Target, a bacterial DUF1007 family protein: MGKGWRRLVACVLLTFSVEASHAHPHVWVTMKCQIIFGADGSIVGVRHAWSFDEMSSAYITLGTGNGQKGIFSPEKLASLAEAQVASLKSSDYFTSATVNGIKQQFEPSADYRLESVAGVLTLHFTLPFRSPLTGQTLELEIYDPSYFVDISFAKQEPVELVNPPTRCKFAITPQTWTQVANKIAVTCP

Starting minibinder: DILELNQKIIEAIENGGSEEEIQKLIKELKEEVKEEYGLEDDETDEYVERMIAVGLYFYKMYNQ

Nothing here was measured at the bench: the structures and all effects on binding are computed predictions.

## Design 1: L3A and Y57V

In the presence of L3A and Y57V, predicted binding appeared diminished, so the starting sequence remained the working design. On binder helix 3, Y57 had rested against target F148, and valine touched target H26 and V27 as well. On helix 1, A3 settled against target L62. The binder shifted, however, and its R50 and V54 lost their packing against target H26. Neither replacement could be blamed alone.

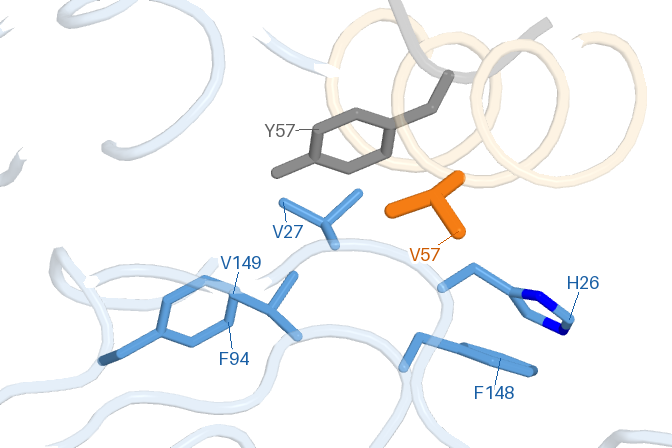
Binder Y57V beside target H26, V27 and F148, with the old side chain gray, the new one orange and target residues blue. Here and below, any dashes link polar atoms that lie close in one sampled model; the text counts only contacts that most of the models share.

## Design 2: Y47Q

Once Y47Q was introduced, the modelled interaction weakened. The tyrosine on helix 3 had lain against target M55, whereas glutamine found no lasting partner. Methionine pairs well with aromatic rings, and the contacts gained elsewhere as the binder moved apparently did not make up for losing that pairing.

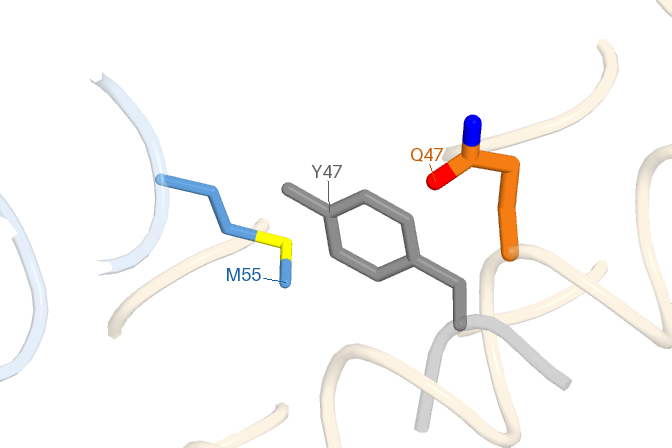
Binder Y47Q next to target M55.

## Design 3: Y57M

Y57M was expected to weaken binding greatly. Methionine kept the contact with target F148 and added V27, while neighbouring binder F58 lost target F52. Those changes hardly explain so large a drop, though a flat ring may suit target F148 better than a flexible chain does.

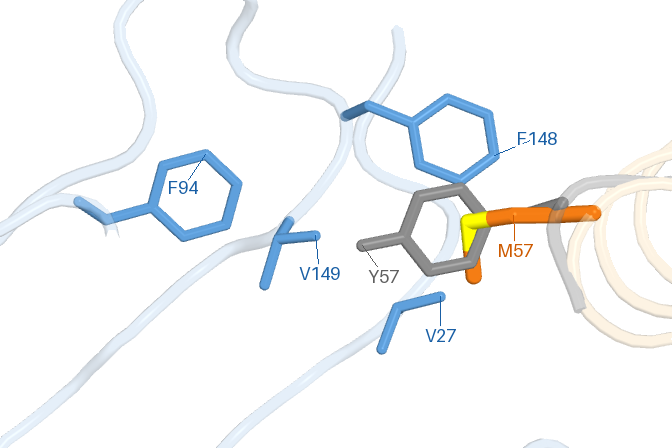
Binder Y57M among target V27, F94, F148 and V149.

## Design 4: E49D, R50F and M61A

With E49D, R50F and M61A, computed binding came out far weaker than for the working design. Binder R50 had made a salt bridge to target D53 and a hydrogen bond to the backbone of target H26. Phenylalanine preserved the packing against target H26, W28 and M55 but could supply neither polar bond. Further along helix 3, alanine gave up most of methionine's contact with target Q84 and S87, while position 49 had no stable partner either way. The arginine was a plausible cause, but its effect was not isolated.

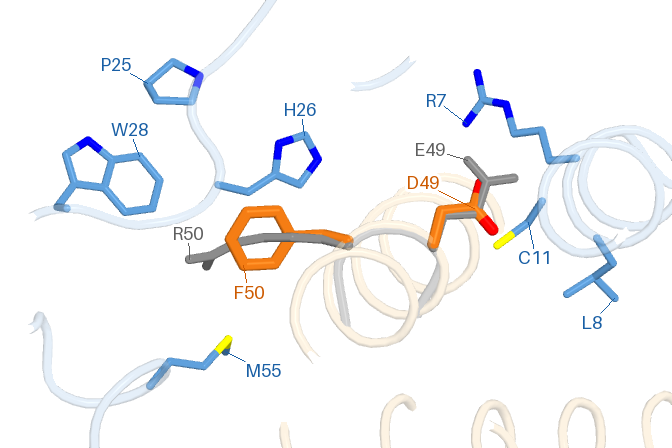
Binder R50F and E49D near target H26, W28 and M55, with the old binder superimposed on the new pose.

## Design 5: I10A, F58M and M61A

Together, I10A, F58M and M61A made predicted binding much weaker, and the binder could not be placed reliably. Its F58 had sat among target V27, F52, S56, Y59 and I60, its M61 had met Q84 and S87, and its I10 had just grazed target Y59. Removing the ring while trimming two other hydrophobic side chains probably took away too much complementary surface.

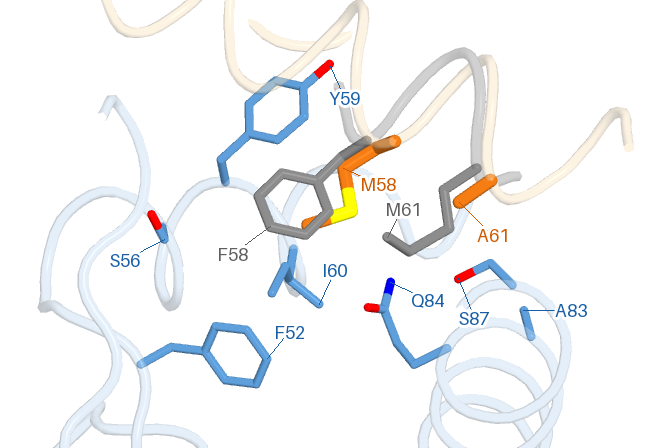
Binder F58M and M61A with target F52, S56, Y59, I60, Q84 and S87.

## Design 6: Y59V

In the presence of Y59V, modelled binding appeared reduced. The binder's own Y59, on helix 3, had only brushed the target's Y59, and valine made no persistent contact. As the pose adjusted, binder Y62 left target Q84 and hydrogen-bonded to the backbone of target I60. The cost may have been indirect, arising from how the helix was seated.

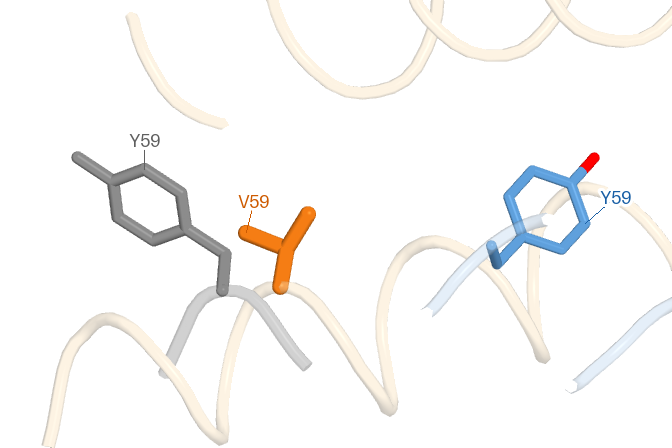
Binder Y59V opposite the target's Y59.

## Design 7: L3F

Once L3F was introduced, the predicted interaction persisted essentially unaltered. Leucine, near the start of helix 1, had skimmed target A58 and L62, and phenylalanine lay more fully against both and reached target Y59. The extra contact brought no evident benefit, and the replacement was not kept.

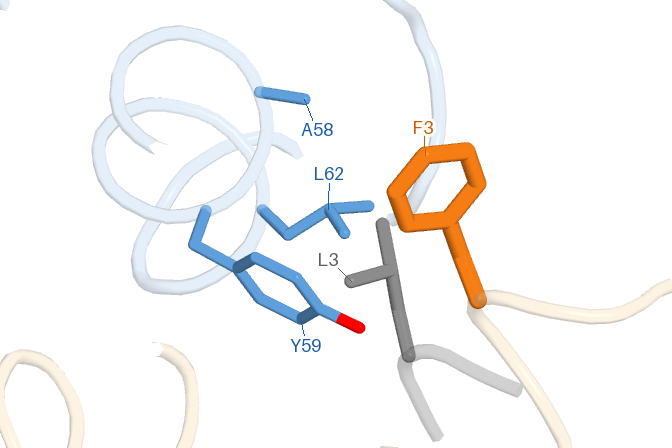
Binder L3F beside target A58, Y59 and L62.

## Design 8: Y62L

Y62L was expected to leave binding about as it was. At the end of helix 3, tyrosine had covered target I60, L80, A83 and Q84. Leucine held only I60 and L80, while a shift brought binder Y57 onto target V149. This suggested that covering the aliphatic pair mattered more than having a ring or a hydroxyl. The working design stayed unchanged.

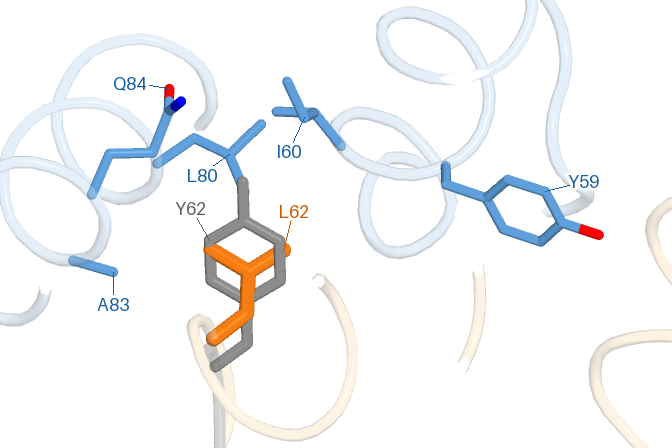
Binder Y62L with target I60, L80, A83 and Q84, the old binder overlaid on the new pose.

## Design 9: Q7Y, Y47V and R50V

With Q7Y, Y47V and R50V, predicted binding came out far below that of the working design. Binder position 7 kept target L62 but lost its hydrogen bond to target Y59, position 47 left target M55, and position 50 lost its polar bonds to target D53 and H26. The repositioned binder instead met W5, L8, V9 and V12 near the target's N-terminus. These greasy contacts seemed a poor substitute for the original, more directional ones.

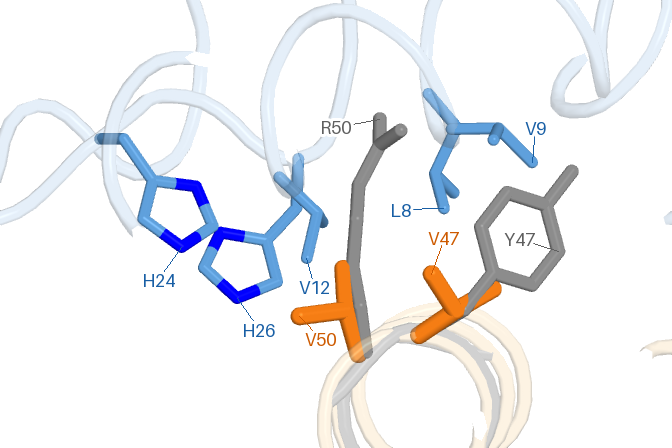
Binder R50V and Y47V near target L8, V9, V12, H24 and H26, with the old binder superimposed on the new pose.

## Design 10: L3Y and Y62F

L3Y and Y62F made computed binding stronger, and this became the working design. In the adjusted pose, binder Y3 lay against target A58 and Y59, and F62 retained target I60, L80, A83 and Q84. Dropping the hydroxyl may have suited that largely nonpolar patch, although the gain could not be assigned to either replacement.

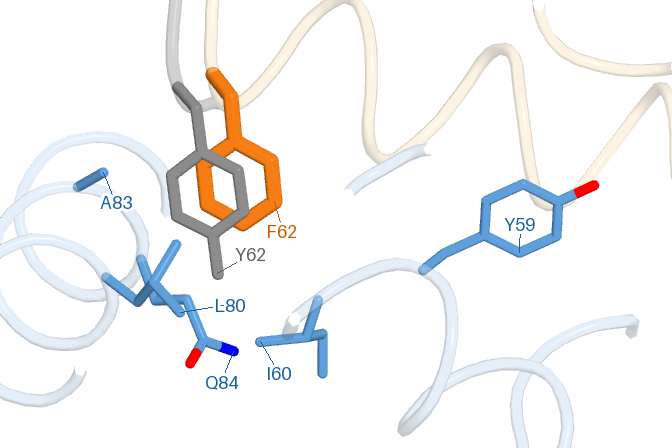
Binder Y62F among target Y59, I60, L80, A83 and Q84.

## Design 11: F58T

In the presence of F58T, predicted binding appeared sharply diminished. The ring had spanned target V27, S56, Y59 and I60, but threonine reached only the last two. Binder V54, Y57 and F62 also lost contacts as the pose changed. A small polar side chain presumably could not fill this site, leaving much of helix 3 less well seated.

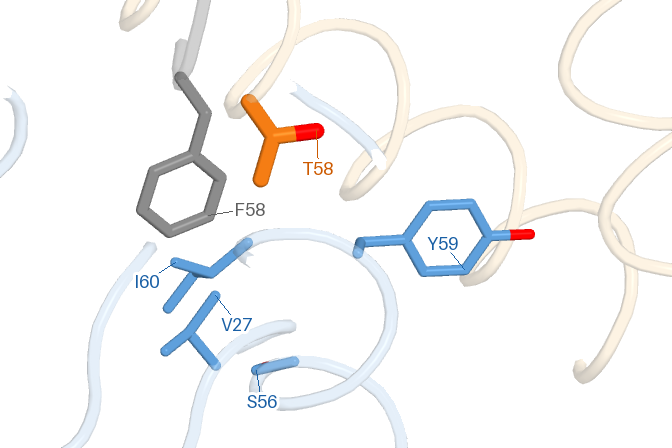
Binder F58T facing target V27, S56, Y59 and I60.

## Design 12: E49F and V54Y

Once E49F and V54Y were introduced, the modelled interaction weakened severely, with no trustworthy arrangement of the complex. In the working design, binder E49 touched target F16 and hydrogen-bonded to H26, while binder V54 fitted between target H26, M55 and Y59. Phenylalanine could not make that bond, and tyrosine was probably too bulky for the valine's space. Either or both could have been responsible.

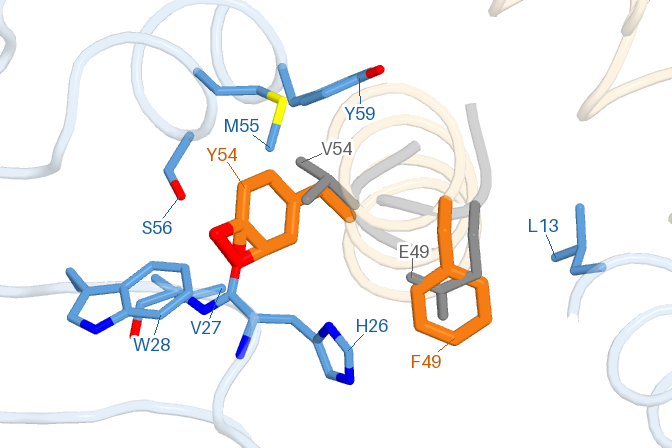
Binder V54Y and E49F with target H26, V27, W28, M55 and Y59.

## Design 13: M51L and A53G

M51L and A53G were expected to weaken binding. Leucine maintained the contact with target M55, but glycine scarcely reached target H26 and F148, where the alanine methyl had rested. Glycine also tends to destabilize helices, making it the likelier cause, though the leucine may have contributed.

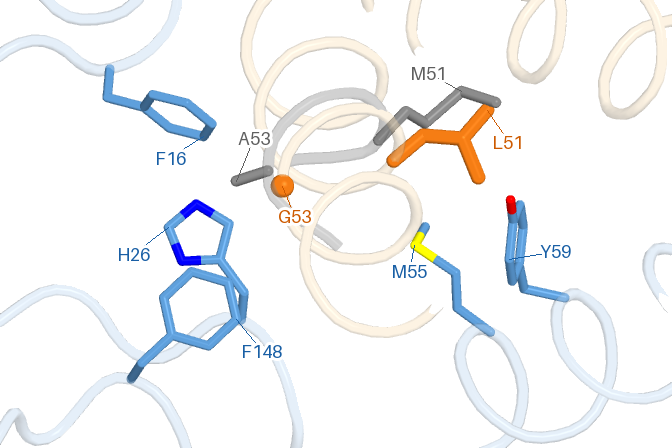
Binder A53G and M51L near target H26, M55, Y59 and F148.

## Design 14: D1S, Y3L and M61I

With D1S, Y3L and M61I, computed binding came out about equal to that of the working design, which was retained. The binder's first residue stayed free of the target, and L3 kept target Y59 but lost A58. Binder I61 added target A83 to the Q84 and S87 that methionine had touched. The replacements may each have been neutral, or small effects may have cancelled.

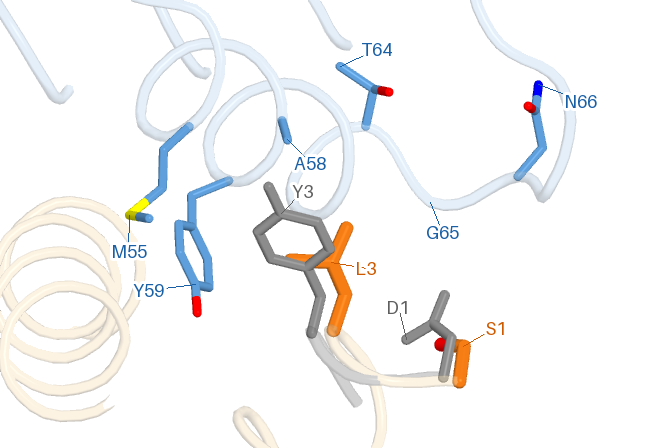
Binder Y3L and D1S with target M55, A58, Y59 and T64.

## Design 15: N6Q

N6Q made predicted binding stronger and was carried forward. On helix 1, asparagine had hydrogen-bonded to target Y59. The longer glutamine leaned against that tyrosine instead, and binder Q7 took over the hydrogen bond. Binder Y3 traded target Y59 for L62, binder V54 also left that tyrosine, and binder F62 gained target T64. The benefit may have come from this reseating more than from glutamine itself.

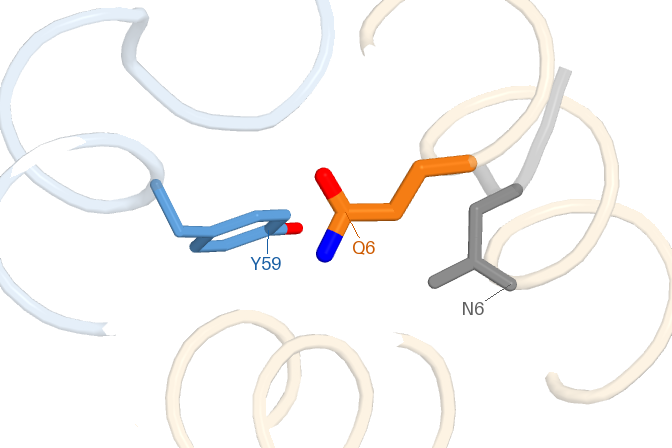
Binder N6Q beside target Y59.

## Design 16: Q6G, A53I and M61I

In the presence of Q6G, A53I and M61I, modelled binding appeared enhanced, and all three entered the working design. Glycine largely withdrew from target Y59, which now met binder Y3 and hydrogen-bonded to the backbone of binder M51 instead of to Q7. Binder I53 offered more hydrophobic surface to target H26 and F148, and I61 again added target A83. Fuller packing at position 53 would fit the decline seen with glycine there, but no design tested it alone.

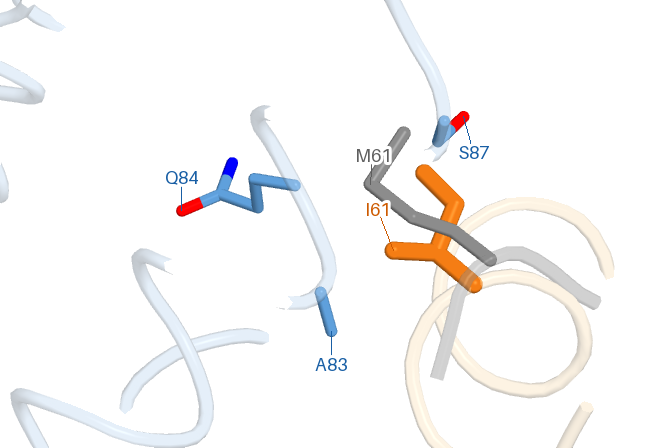
Binder M61I against target A83, Q84 and S87.

## Design 17: I53S, V54T and Y57R

Once I53S, V54T and Y57R were introduced, the predicted interaction weakened drastically, and no dependable pose emerged. The original side chains had formed a hydrophobic face on helix 3, covering target H26, V27, M55, Y59 and F148. Burying two hydroxyls and a charge there would probably have cost hydration that this surface could not repay.

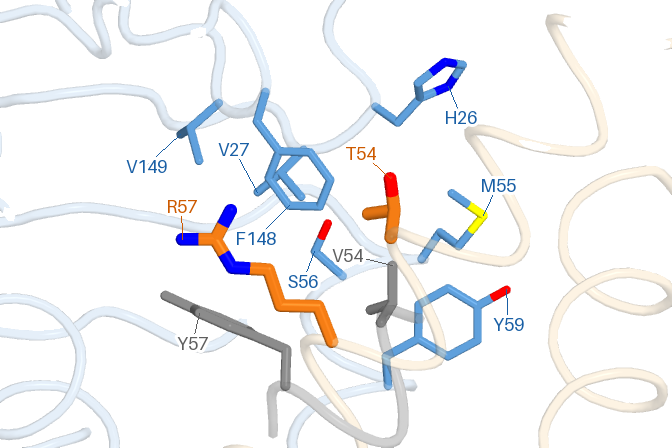
Binder V54T and Y57R with target H26, V27, M55, Y59 and F148.

## Design 18: G55I

G55I was expected to weaken binding substantially. The glycine on helix 3 had sat just within reach of target Y59. Isoleucine met target L62 instead, in an altered pose where binder Y3 and M51 both lost target M55. There was probably no room for a branched side chain in the previous arrangement.

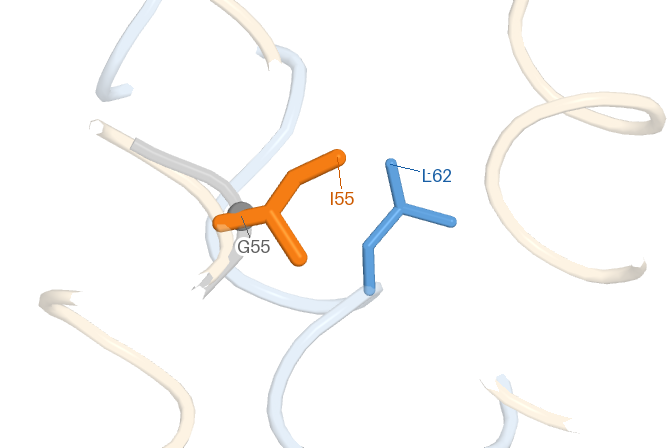
Binder G55I near target L62, with the old binder overlaid on the new pose.

## What the predictions favored

Design 16 was the best overall, with a confidently modelled interface and far stronger predicted binding than the start. It differed from the starting sequence by L3Y, N6G, A53I, M61I and Y62F.

Final sequence: DIYELGQKIIEAIENGGSEEEIQKLIKELKEEVKEEYGLEDDETDEYVERMIIVGLYFYKIFNQ

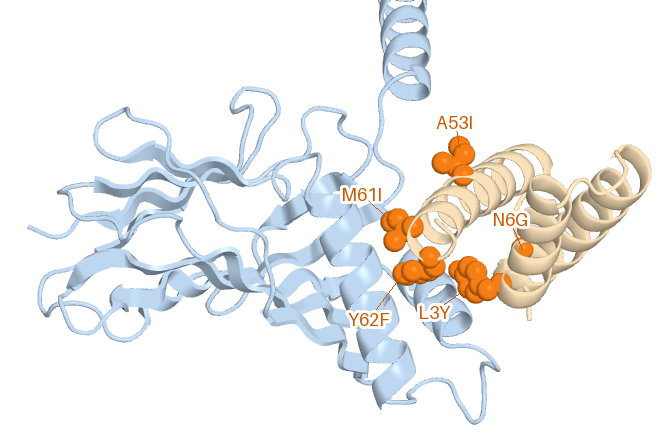
The final complex, with the target pale blue, the binder pale orange and side chains that differ from the start as orange spheres.

The predictions favored a mostly hydrophobic helix 3 as the main binding element. Single replacements supported aromatic rings at three binder positions: F58 among target F52, S56, Y59 and I60, Y57 against target F148, and Y47 against target M55. Evidence from combined replacements pointed to a compact V54, isoleucines at 53 and 61, and R50 as the polar anchor to target D53 and the H26 backbone.

Binder position 62 accepted several large hydrophobic side chains over target I60 and L80. Helix 1 was also accommodating, with leucine or an aromatic ring at position 3, and glutamine or glycine at position 6, appearing in designs that held or improved predicted binding.

The predictions argued against putting polar or charged groups on the binder's face at 53, 54, 57 and 58, adding bulk at 54 or 55, shortening its Y59 to valine, or exchanging the polar bonds of R50 for hydrophobic contact alone.